The target is an isochorismatase-like domain-containing protein from Bacillus.

Target sequence: MKQTLLVIDAQQALIDGSHGESSPVFNKEQLIRNINLVIGKAREKDIPAVFVRDLDIAGGEGEGFQVHNGIEVPEDAVTFNKTATNSFHGTGLLEHLRSQEIEHLVIMGCATQYALTLRSGRPQSADLMSL

Starting minibinder: MKITIIPLPQPNEKDPEEIKKLIEKMEKIAERLKKEGVDVIIAPDVDENGKLDDWNEGLSIDDLFP

Computed backbone of the complex, before any changes:
């Protein structure tokens, strides 16, 4: 089964509550540990990891914009940058996943729950169903 | 297509009650996706203190990548 790990918005500023963010993520040490455990399992099984960064975090540049330095990002990971809540909007992510013929998508990271809501625009859940 | 979602807290979800609301919201979304024929899992759950469960509570990390 072709699988991909998708990590959304696991960025320094958001997790640490720095660079314009008011507070850290609740239980950030366990969050980072859990992200690394999932990444490690994916690497064990030769499953590629894809990262999405939000350009609104830390103004889209600098240390605060980067994936958190405690996260063990694979050397061959693919990264997309987004400006909308929906990670597929304007990013090429959907085309990438389709080109890899993905049959199973594991999604983690900050804000995934908001991306799945139907509150405004095309929700991420609609794009997920289109795969 | 199979989708596994590992919900992670936001900065504005600072206590166990806010985390519990997050999980309930994710479960509603998962039910809608299941009705549309998408195989959806939400893992892991959170404990009463808002901590993500370790991987022993009905799901293992091995279940994420069958």
């Amino acid at each position: 089964m072709k699988q991909t790990l998708l990590v959304i918005d696991a960025q320094q500023a958001l997790i640490d509550g720095s660079h314009g963010e008011s507070s850290p993520v609740f239980n950030k040490e366990q969050l980072i540990r859990n992200i690394n455990l999932v990444i490690g399992k994916a690497r064990e099984k030769d499953i590629p990891a894809v990262f999405v960064r939000d350009l609104d975090i830390a103004g889209g540049e600098g240390e605060g914009f980067q994936v958190h330095n405690g996260i063990e990002v694979p050397e061959d990971a693919v990264t997309f940058n987004k400006t909308a809540t929906n990670s597929f909007h304007g990013t090429g992510l959907l085309e990438h996943l389709r080109s890899q013929e993905i049959e199973h998508l594991v999604i983690m990271g900050c804000a995934t729950q908001y991306a799945l809501t139907l509150r405004s625009g095309r929700p991420q859940s609609a794009d997920l169903m289109s795969l | 297509m199979k989708i596994t979602i590992i919900p992670l807290p936001q900065p504005n979800e600072k206590d166990p009650e806010e985390i519990k609301k997050l999980i309930e919201k994710m479960e509603k979304i998962a039910e809608r996706l299941k009705k549309e024929g998408v195989d959806v899992i939400i893992a892991p759950d959170v404990d009463e203190n808002g901590k993500l469960d370790d991987w022993n509570e009905g799901l293992s990390i091995d279940d994420l990548f069958p």

Every structure and binding outcome here is a computer prediction, with nothing measured at the bench.

## Mutant 1: P7R + K25P

We begin with P7R + K25P, and predicted binding is essentially unchanged, so the starting design remains the parent sequence. Neither proline nor arginine at position 7 holds a steady contact, and Pro25 gives up only a light touch on the target's Tyr114 and Thr117. Proline can strain a helix, but no clear cost appears.

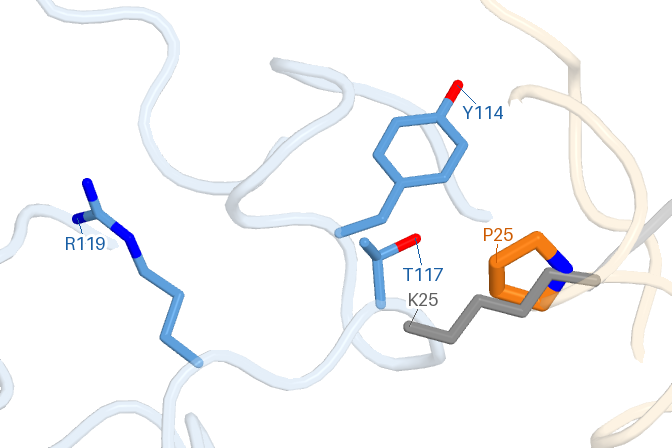
K25P near target Tyr114, Thr117 and Arg119, with the old side chain gray, the new one orange and target residues blue. In every panel, a dashed line is a polar contact in that particular model; some don't hold up in repeat predictions, and the text doesn't count them.

## Mutant 2: Q10L + N49Q

Q10L + N49Q leaves predicted affinity about level, and neither change is kept. Leu10 rests against the target's Ala111 and Tyr114 just as glutamine does, which suggests the amide is dispensable. Position 49 goes from no lasting contact to grazing target Phe26.

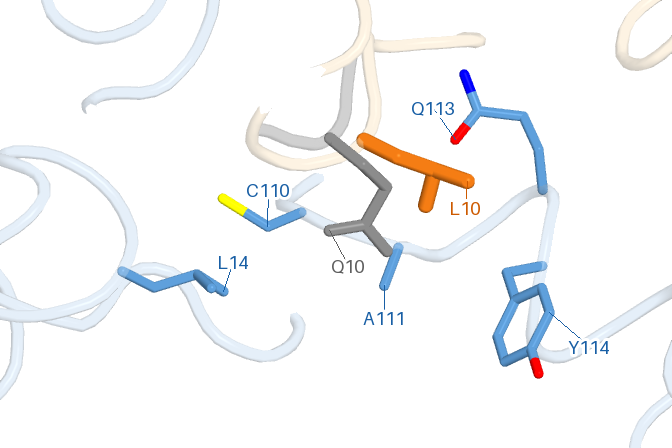
Q10L beside target Ala111, Gln113 and Tyr114.

## Mutant 3: I3L

With I3L, predicted binding holds steady, and the parent sequence stands. This strand residue keeps the target's Ile107 and Leu128 as neighbors and adds Leu105. The hydrophobic patch seems to accept either isomer.

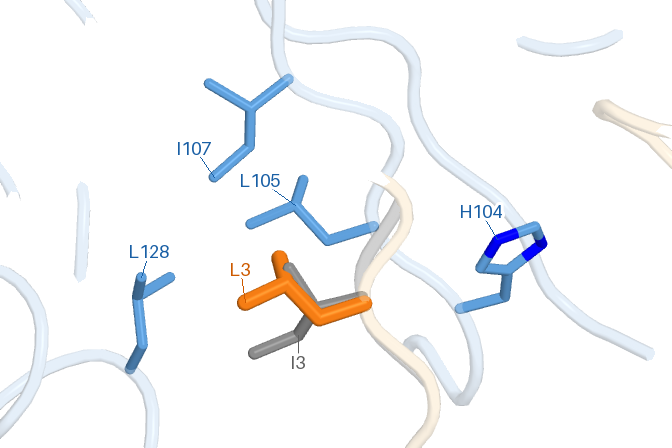
I3L among target Leu105, Ile107 and Leu128.

## Mutant 4: K2R + W55N

K2R + W55N improves predicted binding and becomes the parent sequence. Arg2, like lysine, pairs its backbone with target Glu103 and Leu105 and leans on His104. Asn55 loses tryptophan's faint contact with target Asn34 and Val38, while the backbones of binder Asn49 and Gly50 gain hydrogen bonds to target Asn27 and Asn34. Perhaps the loop settles better, though we cannot credit either change alone.

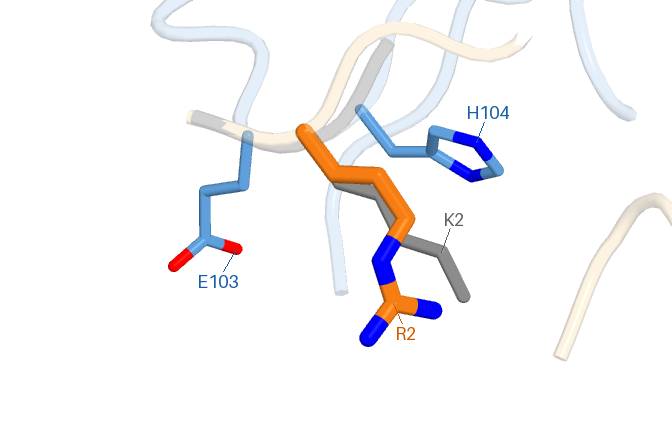
K2R next to target Glu103 and His104.

## Mutant 5: M26F + F65H

M26F + F65H underperforms in silico and is dropped. The binder's Phe65 nestles among target Leu5, Val38, Ala42, Ile47 and Val106, whereas the more polar histidine reaches only Gln3 and Lys45. Position 26 gains contact with target Thr112 and Gln113, but the vacated hydrophobic pocket plausibly matters more.

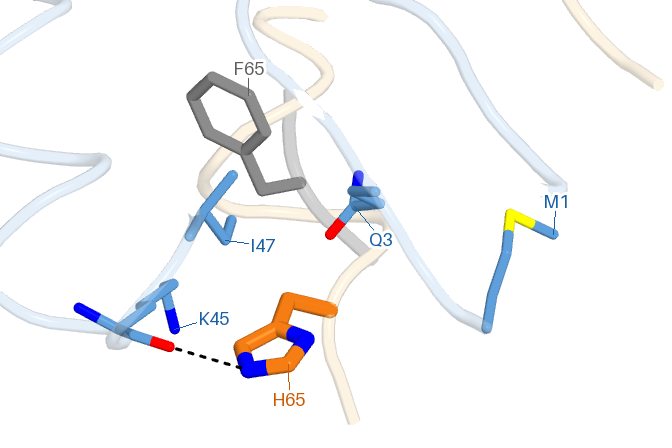
F65H near target Gln3, Lys45 and Ile47, with the old binder laid onto the new pose.

## Mutant 6: L64I

For L64I, predicted affinity rises, and the change joins the parent sequence. This loop residue moves from the target's Val38 to its Val106, both lining the pocket around binder Phe65. Branching closer to the backbone may suit that nonpolar surface.

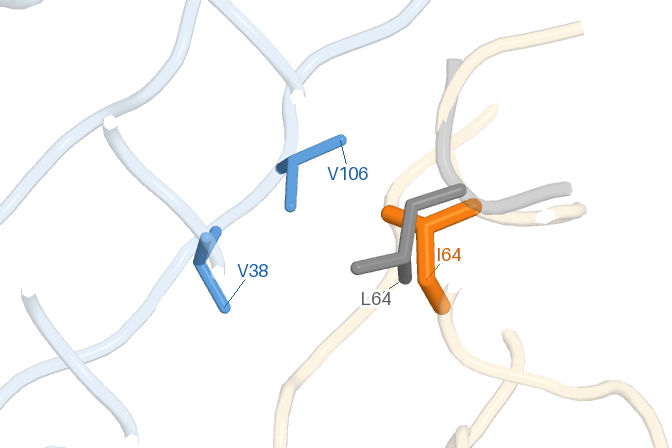
L64I with target Val38 and Val106.

## Mutant 7: Q10G + V38F

Q10G + V38F gives stronger predicted binding, and both changes carry forward. Gly10 gives up glutamine's contact with target Gln113, while binder Phe38 extends beyond target Met129 to Ser125 and Leu128. The backbones of binder Ile6 and Leu8 also gain hydrogen bonds to target Thr112. Glycine's flexibility could allow that approach, but this pair does not separate the two effects.

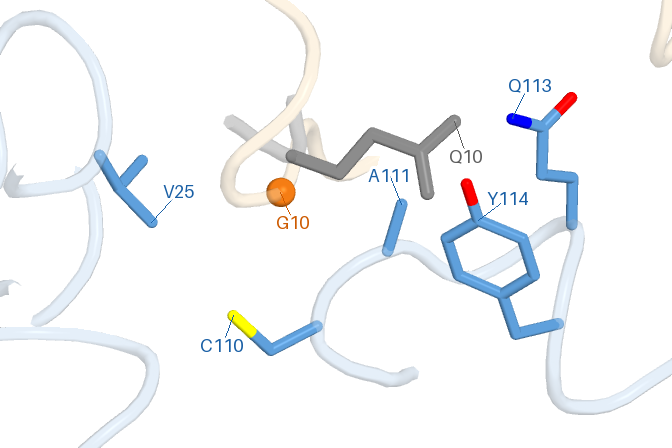
Q10G near target Val25, Cys110, Ala111 and Gln113.

## Mutant 8: M1S + R2N

With M1S + R2N, predicted binding is reduced, so the parent sequence stays. Small, polar Ser1 loses methionine's contacts with target Glu103 and Leu131, and Asn2 no longer pairs with the target's backbone. The binder adopts a different pose, suggesting that this end of the strand helps hold it in register.

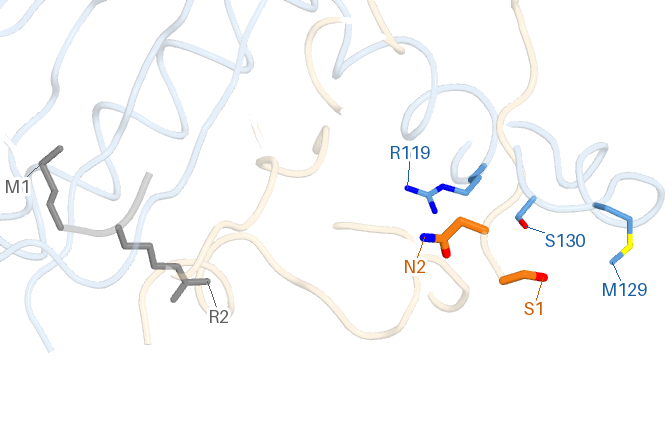
M1S + R2N near target Arg119, Met129 and Ser130, with the old binder superimposed on the new pose.

## Mutant 9: L8K

L8K makes predicted affinity fall sharply and is discarded. Leucine sits against the target's Leu31, Asn34, Ile35 and Met108, with its backbone hydrogen-bonded to Thr112. Lysine merely rests on Thr112, and the pose shifts. The likely reason is the cost of burying a charge in a mostly hydrophobic pocket.

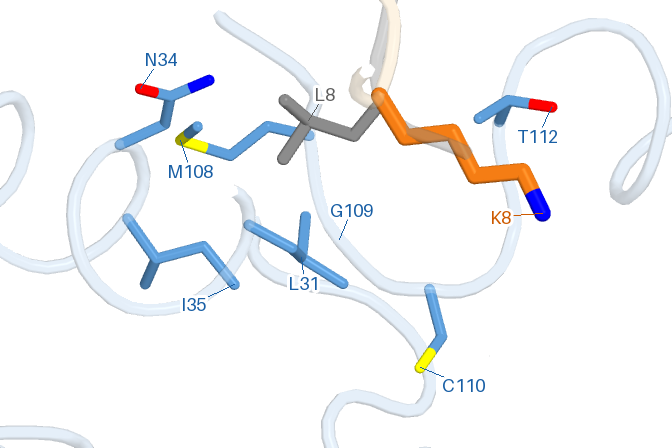
L8K with target Leu31, Ile35, Met108 and Thr112.

## Mutant 10: P7Y + P9I

For P7Y + P9I, predicted binding is far weaker, and both prolines stay. Pro7 only skims target Thr112, and Pro9 the surface around Val25 and Ala111. Their replacements touch even less, so direct contacts explain little. Proline's rigidity may shape this loop, since binder Ile6 loses its hydrogen bond to target Thr112. The tolerated P7R in mutant 1 points toward position 9, without proving it.

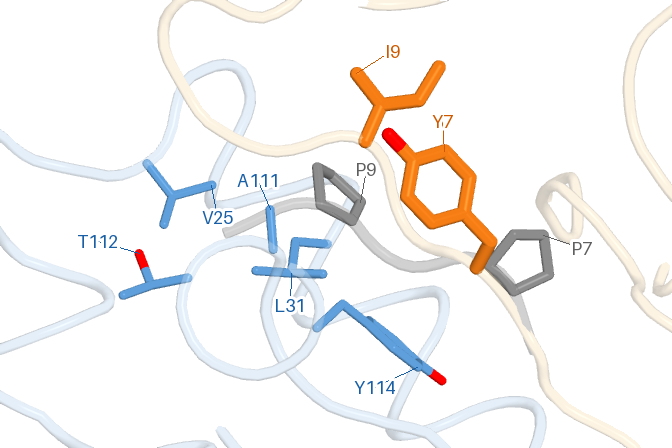
P7Y + P9I near target Val25, Ala111 and Thr112.

## Mutant 11: L22M + F38V

L22M + F38V outperforms the parent sequence in silico and replaces it. Met22 touches target Gln113 more lightly than leucine does, and the restored valine keeps target Met129 but loses Ser125 and Leu128. Binder Met1 gains target His104 and Leu105, yet the contacts offer no clear explanation. Phenylalanine at position 38 is evidently not required.

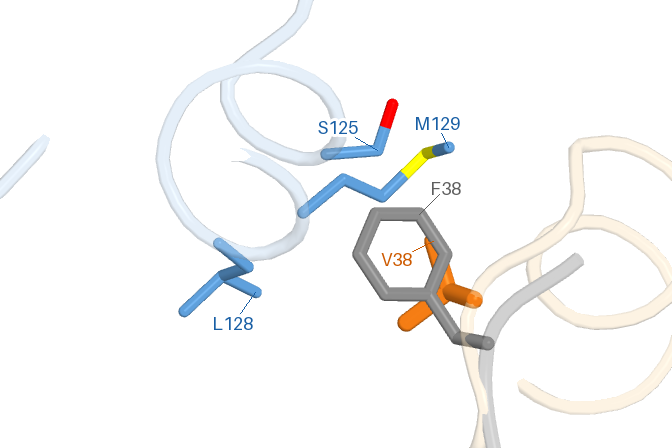
F38V facing target Ser125, Leu128 and Met129.

## Mutant 12: I61A + F65R

I61A + F65R greatly reduces predicted binding and is set aside. Ala61 loses isoleucine's contacts with target Leu37 and Lys41, and Arg65 leaves the phenylalanine pocket entirely. The salt bridge from binder Asp62 to target Lys41 goes too, although binder Glu57 forms another. As with histidine, a polar residue at 65 seems unsuitable, though neither is tested alone.

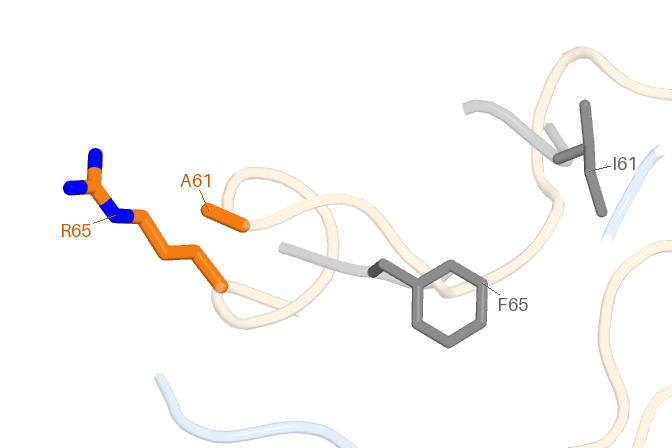
I61A + F65R with the old binder laid onto the new pose and no target residue close enough to draw.

## Mutant 13: L8Y + M26Y

Under L8Y + M26Y, predicted affinity falls, and the pair is not kept. Tyr8 hydrogen-bonds to the target backbone at Phe26, Asn27 and Leu31, but loses Ile35, Met108 and Thr112. Tyr26 makes only glancing contacts where methionine lies against target Thr112 and Leu116. Tyrosine may be too bulky and polar for leucine's pocket, though either change could contribute.

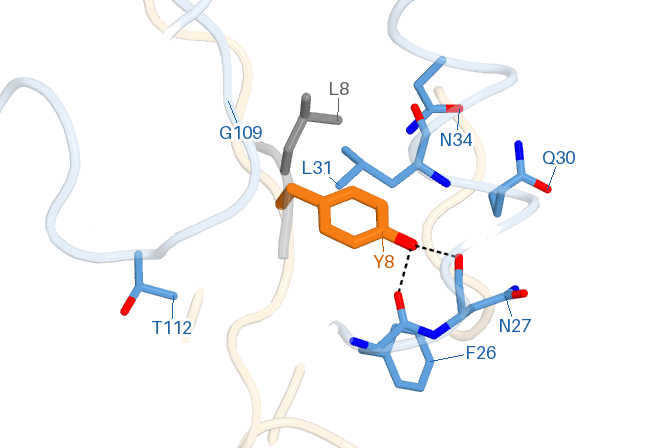
L8Y beside target Phe26, Asn27 and Leu31.

## Mutant 14: I5L

I5L strengthens predicted binding and enters the parent sequence. Leucine keeps the contacts with target Thr112 and Leu116 and adds Ile107, on the strand the binder pairs with. Moving the branch outward probably fills this space more snugly.

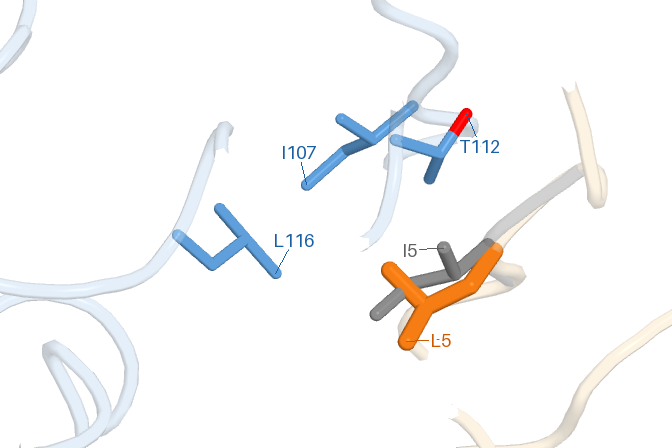
I5L against target Ile107, Thr112 and Leu116.

## Mutant 15: M1F + I6N

M1F + I6N underperforms by a wide margin in silico and is rejected. Phe1 retains methionine's neighbors apart from target His104. Asn6 keeps the strand pairing but loses target Val38 and Val106, and the hydrogen bonds from positions 6 and 8 to target Thr112 disappear. A polar amide on this hydrophobic surface is the likelier culprit.

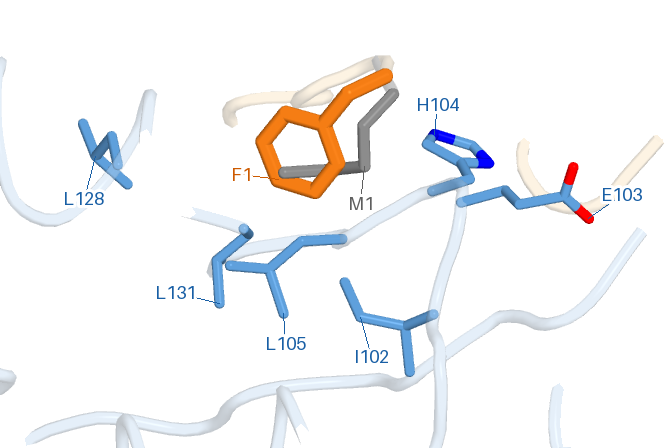
M1F among target Ile102, Glu103, His104 and Leu131.

## Mutant 16: K14R

After K14R, predicted binding is much the same, and lysine stays. Lysine brushes target Ser23 and Phe26, and arginine only Phe26. Exchanging positive side chains at the rim appears to matter little.

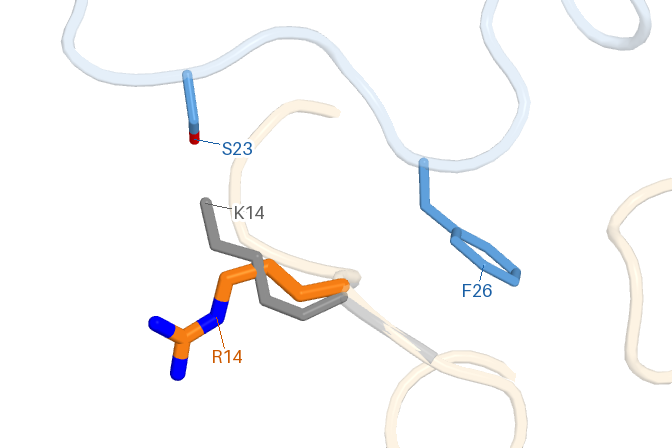
K14R near target Ser23 and Phe26.

## What the predictions favor

The best design is mutant 14, carrying K2R + I5L + Q10G + L22M + W55N + L64I. Its predicted binding is far stronger than the starting design's, and its interface is modelled with confidence.

Final sequence: MRITLIPLPGPNEKDPEEIKKMIEKMEKIAERLKKEGVDVIIAPDVDENGKLDDNNEGLSIDDIFP

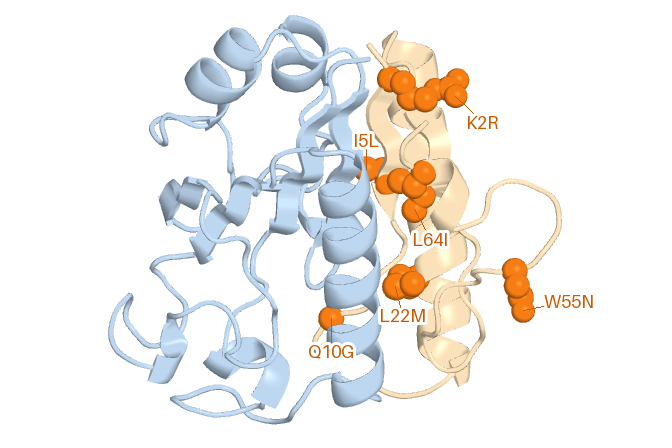
The final complex, with the target pale blue, the binder pale orange and side chains that differ from the start as orange spheres.

So what does this target want? The predictions favor a binder strand, residues 2 to 6, whose backbone pairs with target Glu103, Leu105 and Ile107. Around that pairing they favor hydrophobic side chains: methionine at 1, isoleucine or leucine at 3, leucine at 5 and isoleucine at 6. In the following loop, they favor Leu8 in the pocket formed by target Leu31, Ile35 and Met108, with backbone hydrogen bonds to Thr112.

At the binder's other end, they favor aromatic Phe65 in its hydrophobic pocket, isoleucines at 61 and 64, and an acidic partner for target Lys41. They argue against small polar residues replacing the first two together, against losing Pro7 and Pro9 at once, and against polar or charged side chains at 6, 8 and 65. Of those warnings, only the one against lysine at 8 rests on a single change.